A minibinder for a bacterial pentapeptide repeat-containing protein

The starting design is an 87-residue minibinder that rests its first two strands against a bacterial pentapeptide repeat-containing protein. All structures and binding outcomes here are computed predictions, with nothing measured at the bench.

Target sequence: MEEQFIEEKTYKKKNFSESGLEKGDYELCTFLNCNFFNSDLSKIRFIDCEFYDCDLSTAYILQTGFQNVLFKDCKMLGLQFDKCNGFGFLIKVDSCQLNHSSFFKRKLSKISFKNTKLLEVDFTECDLSSSVFDNCDLKNAIFKSTNLQNTDFVSSYHFSIDPENNQIKGAKFTLETVVGLLTKYHIKIEPNF

Starting binder: MRKWVVKKLWLDRDDDDPSIPDDGRYPGPDSVVVVRTPNENPTPEEVRDLALAKIRAMGVSTDGLKIETAELIVDGKPLEQITFRTN

The two are predicted to dock like this:
């Protein structure tokens, strides 16, 4: 397959859900208000790219490269990041919806999720050490055999984390939300002002 | 700055080694790294060192990592190639 190298292009209000984005390596490209719903992004490499106000929900990302990619104000439901190319994998997520996505076995140390919905996201066997969940909804997010050492949950909520099945040394919680470590015990915890 | 696409990265170890983590962070056959050199005529070592530094910044160990080629990219097209020694 002939490689295409696209650089410093801006795509605005494009609908890629039908024709798809042309295969190739995209560097320093910006996607504004683009529709990637259910599109085939497999084997495309994004390098230093930014996505604003895009819908990438259910896109196929098999072996897709994400080398330092920003997602802001994006709908990203049901993405299988466990199947993307892991070499150089780095994403920054701000004000997105990632519900039902998977990061199974991904190395995500020092990653930041900001203002993001992470309902039912699979973090099984992830390295999330020293990561930050800044103002994130973690309802039904799955943490199983996950490295959460020094992970910051101070401003996140609705999480349930089994402390005996995850590495939590140094993780940060508030007194209000630390009860999310106790859900397996089925105890009653009364509010305290 | 000159843009180089560093290609043909591979890990100098046994491909069926069961100790290799199944986390996808190691280079694959089609992995690429983009670097930019301020020097218009960089030595091959300058390009290789920048590529290795960028890979380390991605959190990937460069122990045993080999780089075979780098291509100078101008207007989206490769114009020149550096071939690195592999031993």

On the binder's first strand, Val5 packs against target Phe5, and Lys7 pairs with target Glu3. Binder Lys3 and Arg36 each form salt bridges with target Glu7 and Glu27. Along the second strand, binder Val32 lies against target Arg45 and hydrogen-bonds through its backbone to target Gln67, while binder Val34 meets target Glu27 and Ile47. A target loop presents Phe87 to binder Pro27, Ser31, Val33 and Ile55.

Each round edits the current lead, initially this design, and its edits are carried forward only if they improve on it.

1. K3N/D30Y is predicted to be a large regression from the current lead. Asn3 lacks the charge that pairs with target Glu7 and Glu27, and Tyr30 adds bulk where the binder backbone hydrogen-bonds to target Arg45. The variant has no reliable pose, and either edit could be responsible.

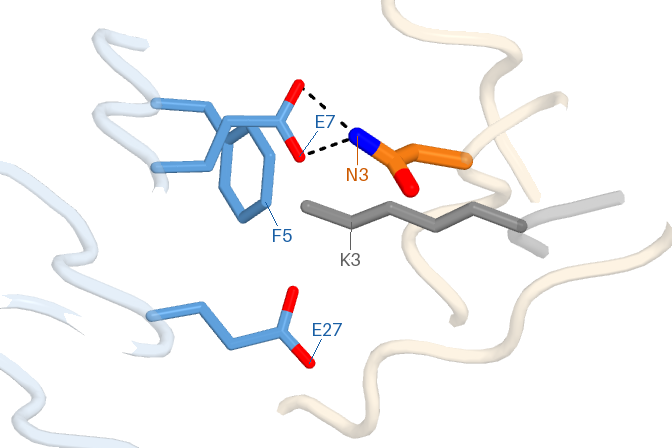
K3N beside target Phe5, Glu7 and Glu27, with the old side chain gray, the new one orange and target residues blue. Dashes in these pictures mark polar contacts in a single prediction; some don't hold up in repeat predictions, and the text doesn't count them.

2. K8V/W10F/R25E greatly strengthens predicted binding and becomes the current lead. Binder Lys8 and Trp10 have no stable contacts, whereas Val8 on the first strand and Phe10 in the following loop settle against target Phe87, joined by binder Val60. Loop residue 25 gives up target Lys107, binder Lys7 loses its salt bridge, and binder Gly24 loses a backbone hydrogen bond to target Phe87. Better burial of that aromatic ring plausibly outweighs these losses, though no single edit can take the credit.

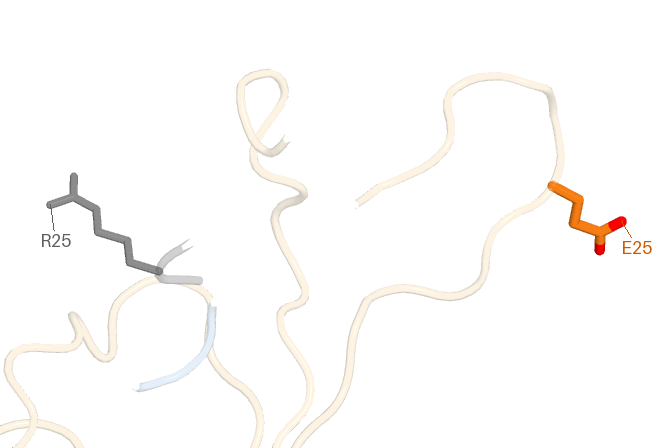
R25E, with the old binder laid onto the new pose and no target residue near enough to draw.

3. With K3Y/P78I, binding is expected to be far looser than in the current lead. Binder Pro78, on the fourth strand, has no lasting contact to lose, but Tyr3 cannot replace lysine's salt bridges to target Glu7 and Glu27. Lost charge is a likely cause, although there is no dependable pose to confirm it.

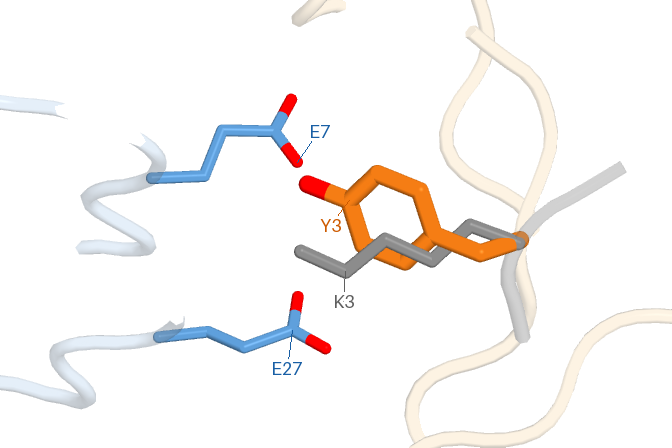
K3Y laid onto the earlier design's pose, beside target Glu7 and Glu27.

4. D16Y/E71S is a predicted improvement and is carried forward. Binder loop residue 16 loses a salt bridge to target Lys105, and residue 71, on the third strand, stops grazing target Phe5. As the pose shifts, binder Phe10 reaches target Asn85 and binder Leu65 reaches target Phe87, while binder Met58 loosens from target Gly88. Neither new side chain holds a contact, so the benefit seems indirect.

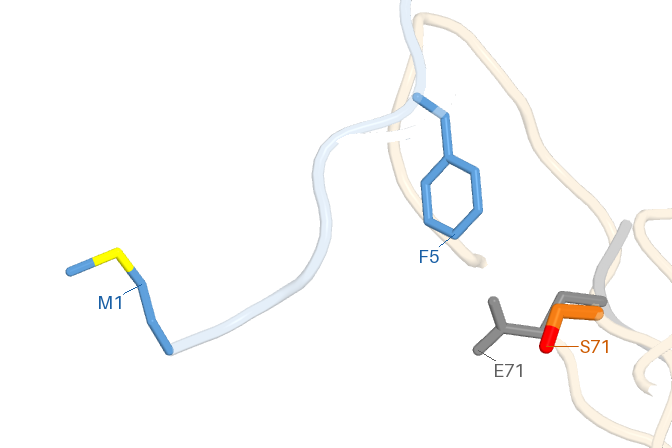
E71S with target Met1 and Phe5.

5. F10W/P29R weakens predicted binding. Binder Trp10 keeps target Gly86 and Phe87 but loses Asn85, and Arg29, also in a loop, only brushes target Gln63. Despite a new hydrogen bond from Asp15, the binder loses the contacts of Arg36, Leu65 and Pro78 with target Glu7, Phe87 and Phe5, respectively. The larger ring may fit less well, but its effect is not isolated.

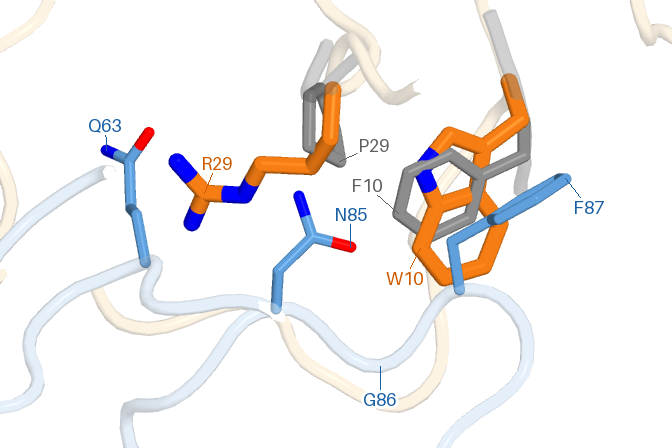
F10W/P29R with target Gln63, Asn85, Gly86 and Phe87.

6. I55M/M58H is expected to bind far more loosely than the current lead. On the binder's helix, Ile55 packs against target Phe87, with Met58 at the fringe of the same site. A flexible methionine and a more polar histidine may disturb this hydrophobic patch, though the variant cannot be placed with confidence.

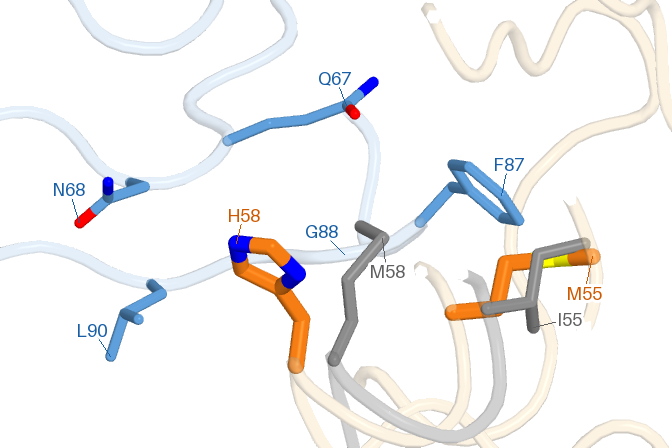
I55M/M58H with target Gln67, Asn68, Phe87, Gly88 and Leu90.

7. D17P/L65G marks a large computed regression. Binder Pro17 gains packing against target Lys83 and Cys84, and its loop neighbours also find partners. However, Gly65 has no side chain to offer target Phe87, and binder Phe10 leaves target Asn85. The new loop contacts apparently cannot make up for thinner packing around the ring.

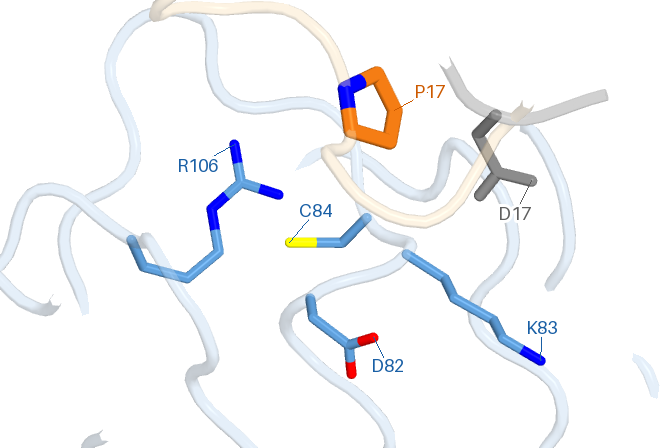
D17P near target Asp82, Lys83, Cys84 and Arg106, with the old binder laid onto the new pose.

8. V32Y/P78M sharply weakens modelled binding. In the current lead, binder Val32 lies against target Arg45, and binder Pro78 now rests on target Phe5. Tyrosine may crowd the second strand's contact surface, and methionine lacks proline's rigid ring, but no trustworthy pose is available to test either idea.

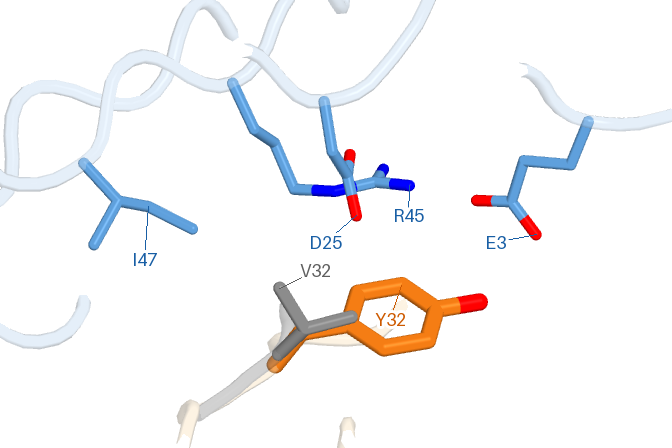
V32Y with target Glu3, Asp25, Arg45 and Ile47.

9. V5Y/F10N gives a far looser predicted complex. Binder Tyr5 keeps target Phe5 and adds Asp25, and the shifted pose brings other new contacts. The small, polar Asn10, however, lets go of target Asn85, Gly86 and Phe87, and binder Arg36 loses target Glu7. Removing the aromatic cover from the target loop probably contributes.

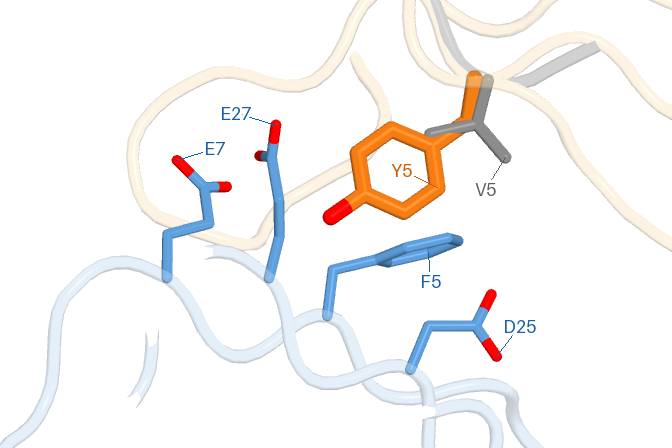
V5Y with target Phe5, Glu7, Asp25 and Glu27.

10. S19D/S31G/K66R is a predicted regression. Binder positions 19 and 66 make no stable contact before or after. Gly31 gives up serine's hydrogen bond to target Gln67 and most of its packing against target Phe87, making it the likeliest cause. The pose also shifts, separating binder Phe10, Arg36 and Leu65 from target Asn85, Glu7 and Phe87, respectively.

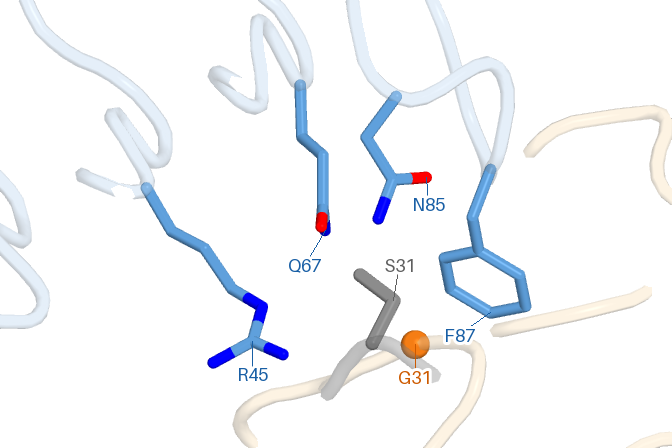
S31G with target Arg45, Gln67, Asn85 and Phe87.

11. V5W/S31E/R36F greatly weakens predicted binding. The edits enlarge the side chain facing target Phe5, put a charge beside target Phe87 and remove the arginine that pairs with target Glu7 and Glu27. Any of these could do harm, and no credible pose emerges to distinguish them.

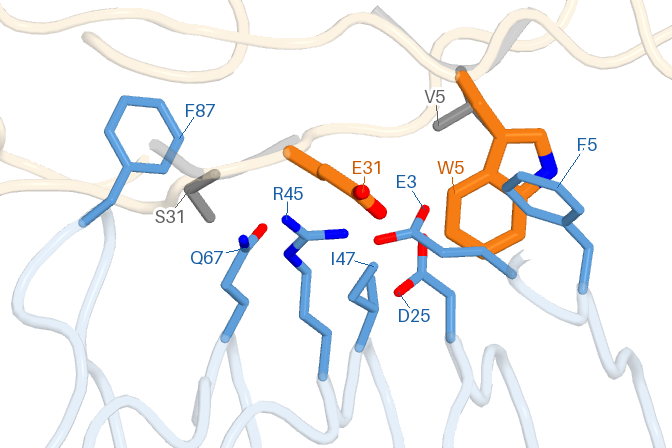
V5W/S31E laid onto the earlier design's pose, with target residues including Phe5, Arg45, Gln67 and Phe87.

12. D15Y/V32L/V60L is computed to bind far more loosely than the current lead. Binder Tyr15 gains target Gly86, Leu32 adds target Asp25 and Ile47 to valine's contacts, and Leu60 stays on target Phe87. Binder Pro78 leaves target Phe5, but the contacts do not readily explain so large a decline.

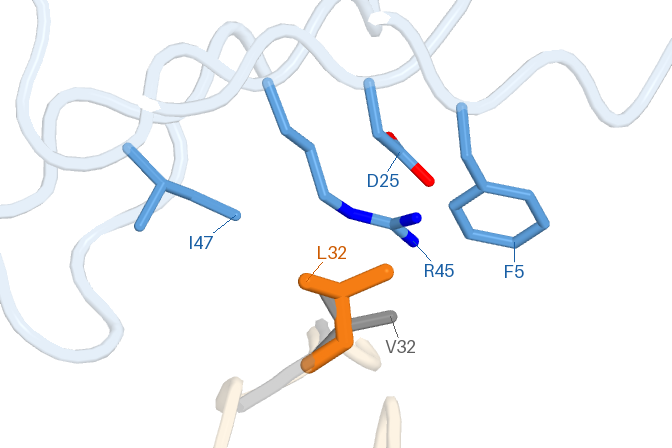
V32L with target Phe5, Asp25, Arg45 and Ile47.

13. K3N/F10A/G76V is predicted to be a large step back. The binder loses a positive charge facing target Glu7 and Glu27, the ring covering target Asn85 to Phe87, and a flexible loop glycine near target Phe5. The pose is uncertain, but the result agrees with the earlier removals of binder Lys3 and Phe10.

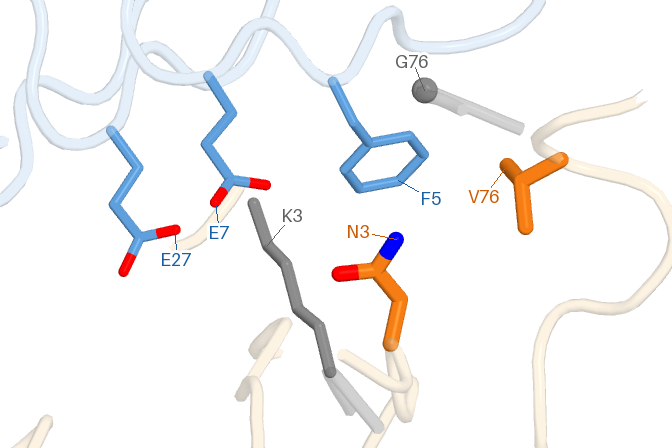
K3N/G76V laid onto the earlier design's pose, beside target Phe5, Glu7 and Glu27.

14. I20K/I73K weakens modelled binding. Binder position 20 remains without a steady partner. On the third strand, Ile73 packs against target Phe5, whereas lysine only skims it, suggesting that the ring prefers a hydrophobic neighbour. The shifted pose gains loop contacts but loses the same Phe10, Arg36 and Leu65 contacts on the binder as in round 10.

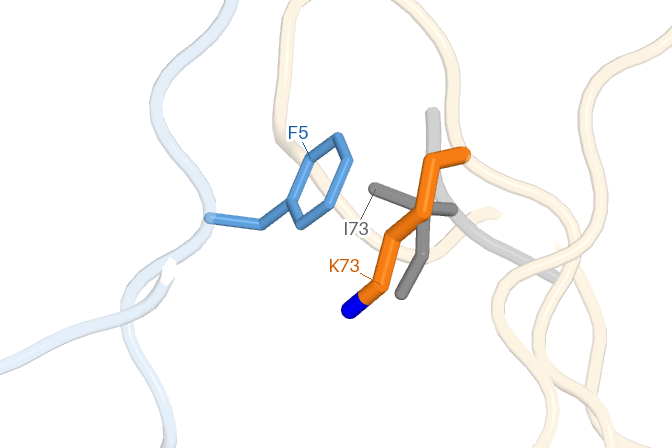
I73K with target Phe5.

15. With D17Q/S31Y/G59D, expected binding is far looser. Binder Gln17 grazes target Gln63, and Asp59 gains a salt bridge to target Lys107. Binder Tyr31 packs against target Asn85 and Phe87 but lacks serine's hydrogen bond to target Gln67. Its bulk may displace binder Phe10 and Leu65, which lose target Asn85 and Phe87, respectively, as the pose moves.

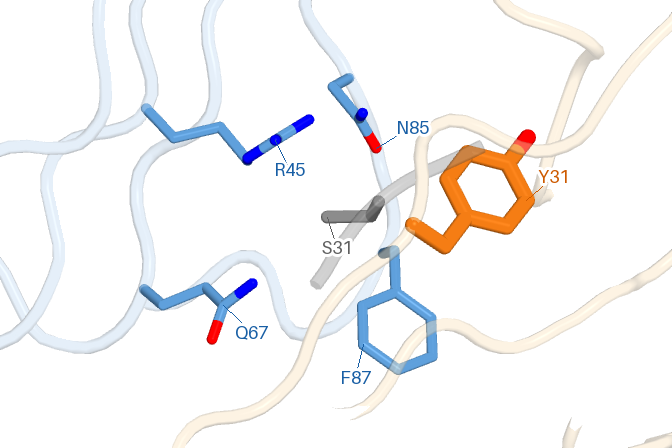
S31Y with target Arg45, Gln67, Asn85 and Phe87.

16. R13H/R36K/I55V is a large predicted regression. Binder loop position 13 holds no contact in either form, and Val55 still meets target Phe87. Lys36 keeps the positive charge yet loses the salt bridges to target Glu7 and Glu27. Arginine's longer reach and broad guanidinium group therefore seem to matter, although the other edits may contribute.

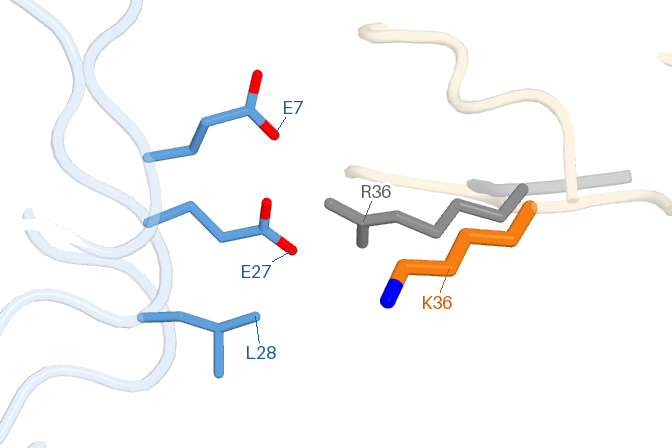
R36K with target Glu7, Glu27 and Leu28.

17. D15E/L65F/P78L greatly weakens computed binding. Binder Glu15, like the aspartate it replaces, has no stable partner, and Phe65 retains target Phe87. Leu78 loses proline's packing against target Phe5, and the shifted pose draws binder Phe10 off target Asn85. These losses may account for part of the decline.

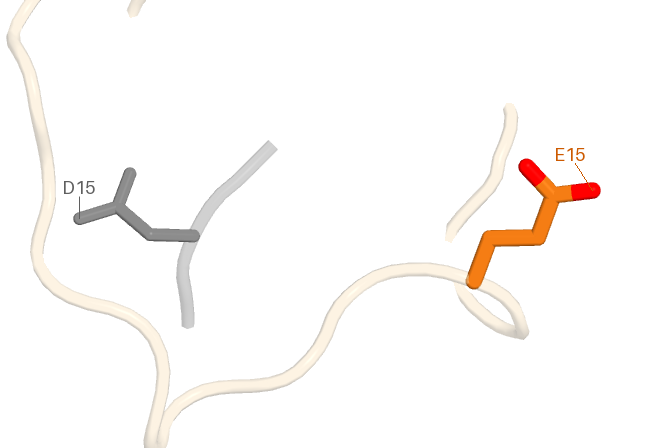
D15E, with the old binder laid onto the new pose and no target residue near enough to draw.

18. R13E/R36L is predicted to bind far more loosely than the current lead. Binder Arg13 has no lasting contact, whereas Leu36 puts a hydrocarbon where arginine pairs with target Glu7 and Glu27. No reliable pose results, but losing those salt bridges is the simplest explanation.

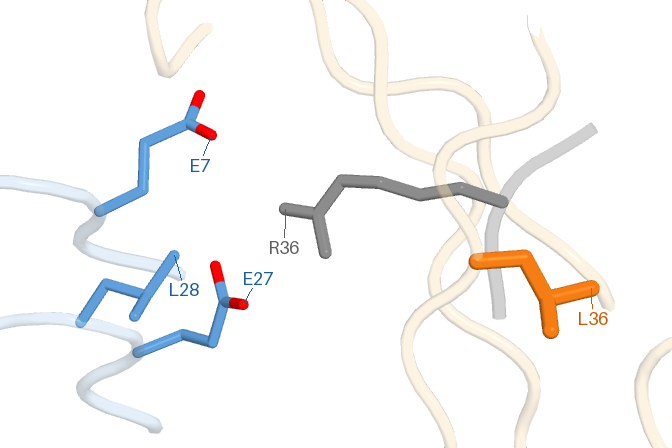
R36L with target Glu7, Glu27 and Leu28.

The best design is the one from round 4, carrying K8V/W10F/D16Y/R25E/E71S. It is predicted to bind far better than the starting design, and its interface is modelled with confidence.

Final binder: MRKWVVKVLFLDRDDYDPSIPDDGEYPGPDSVVVVRTPNENPTPEEVRDLALAKIRAMGVSTDGLKIETASLIVDGKPLEQITFRTN

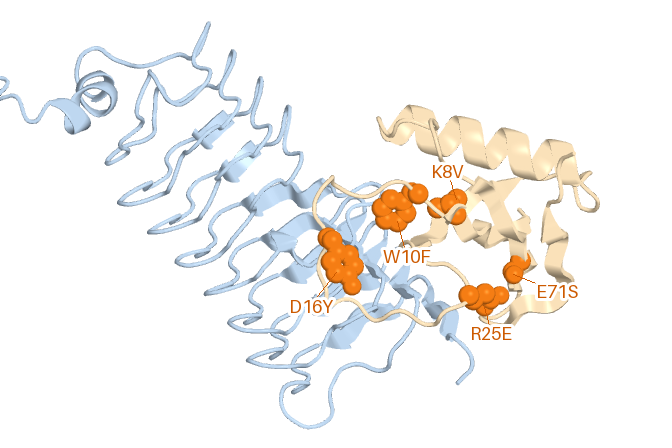
The final complex, with the target pale blue, the binder pale orange and side chains that differ from the start as orange spheres.

Against this target, the predictions favor a hydrophobic pocket around its Phe87, built from binder Val8, Phe10, Ile55, Val60 and Leu65, with Phe10 also covering target Asn85 and Gly86. They favor positive charges opposite target Glu7 and Glu27, specifically binder Lys3 and Arg36, and nonpolar packing against target Phe5 from binder Val5, Ile73 and Pro78. Along the binder's second strand, they favor compact side chains: Asp30 to pair with target Arg45, Ser31 to hydrogen-bond to target Gln67, and valines at 32 and 34 for packing.

Because the edits come in groups, these preferences are inferences. The predictions argue against replacing binder Lys3 or Arg36, enlarging positions 31 and 32, and stripping the packing from either target phenylalanine, even in exchange for new loop contacts.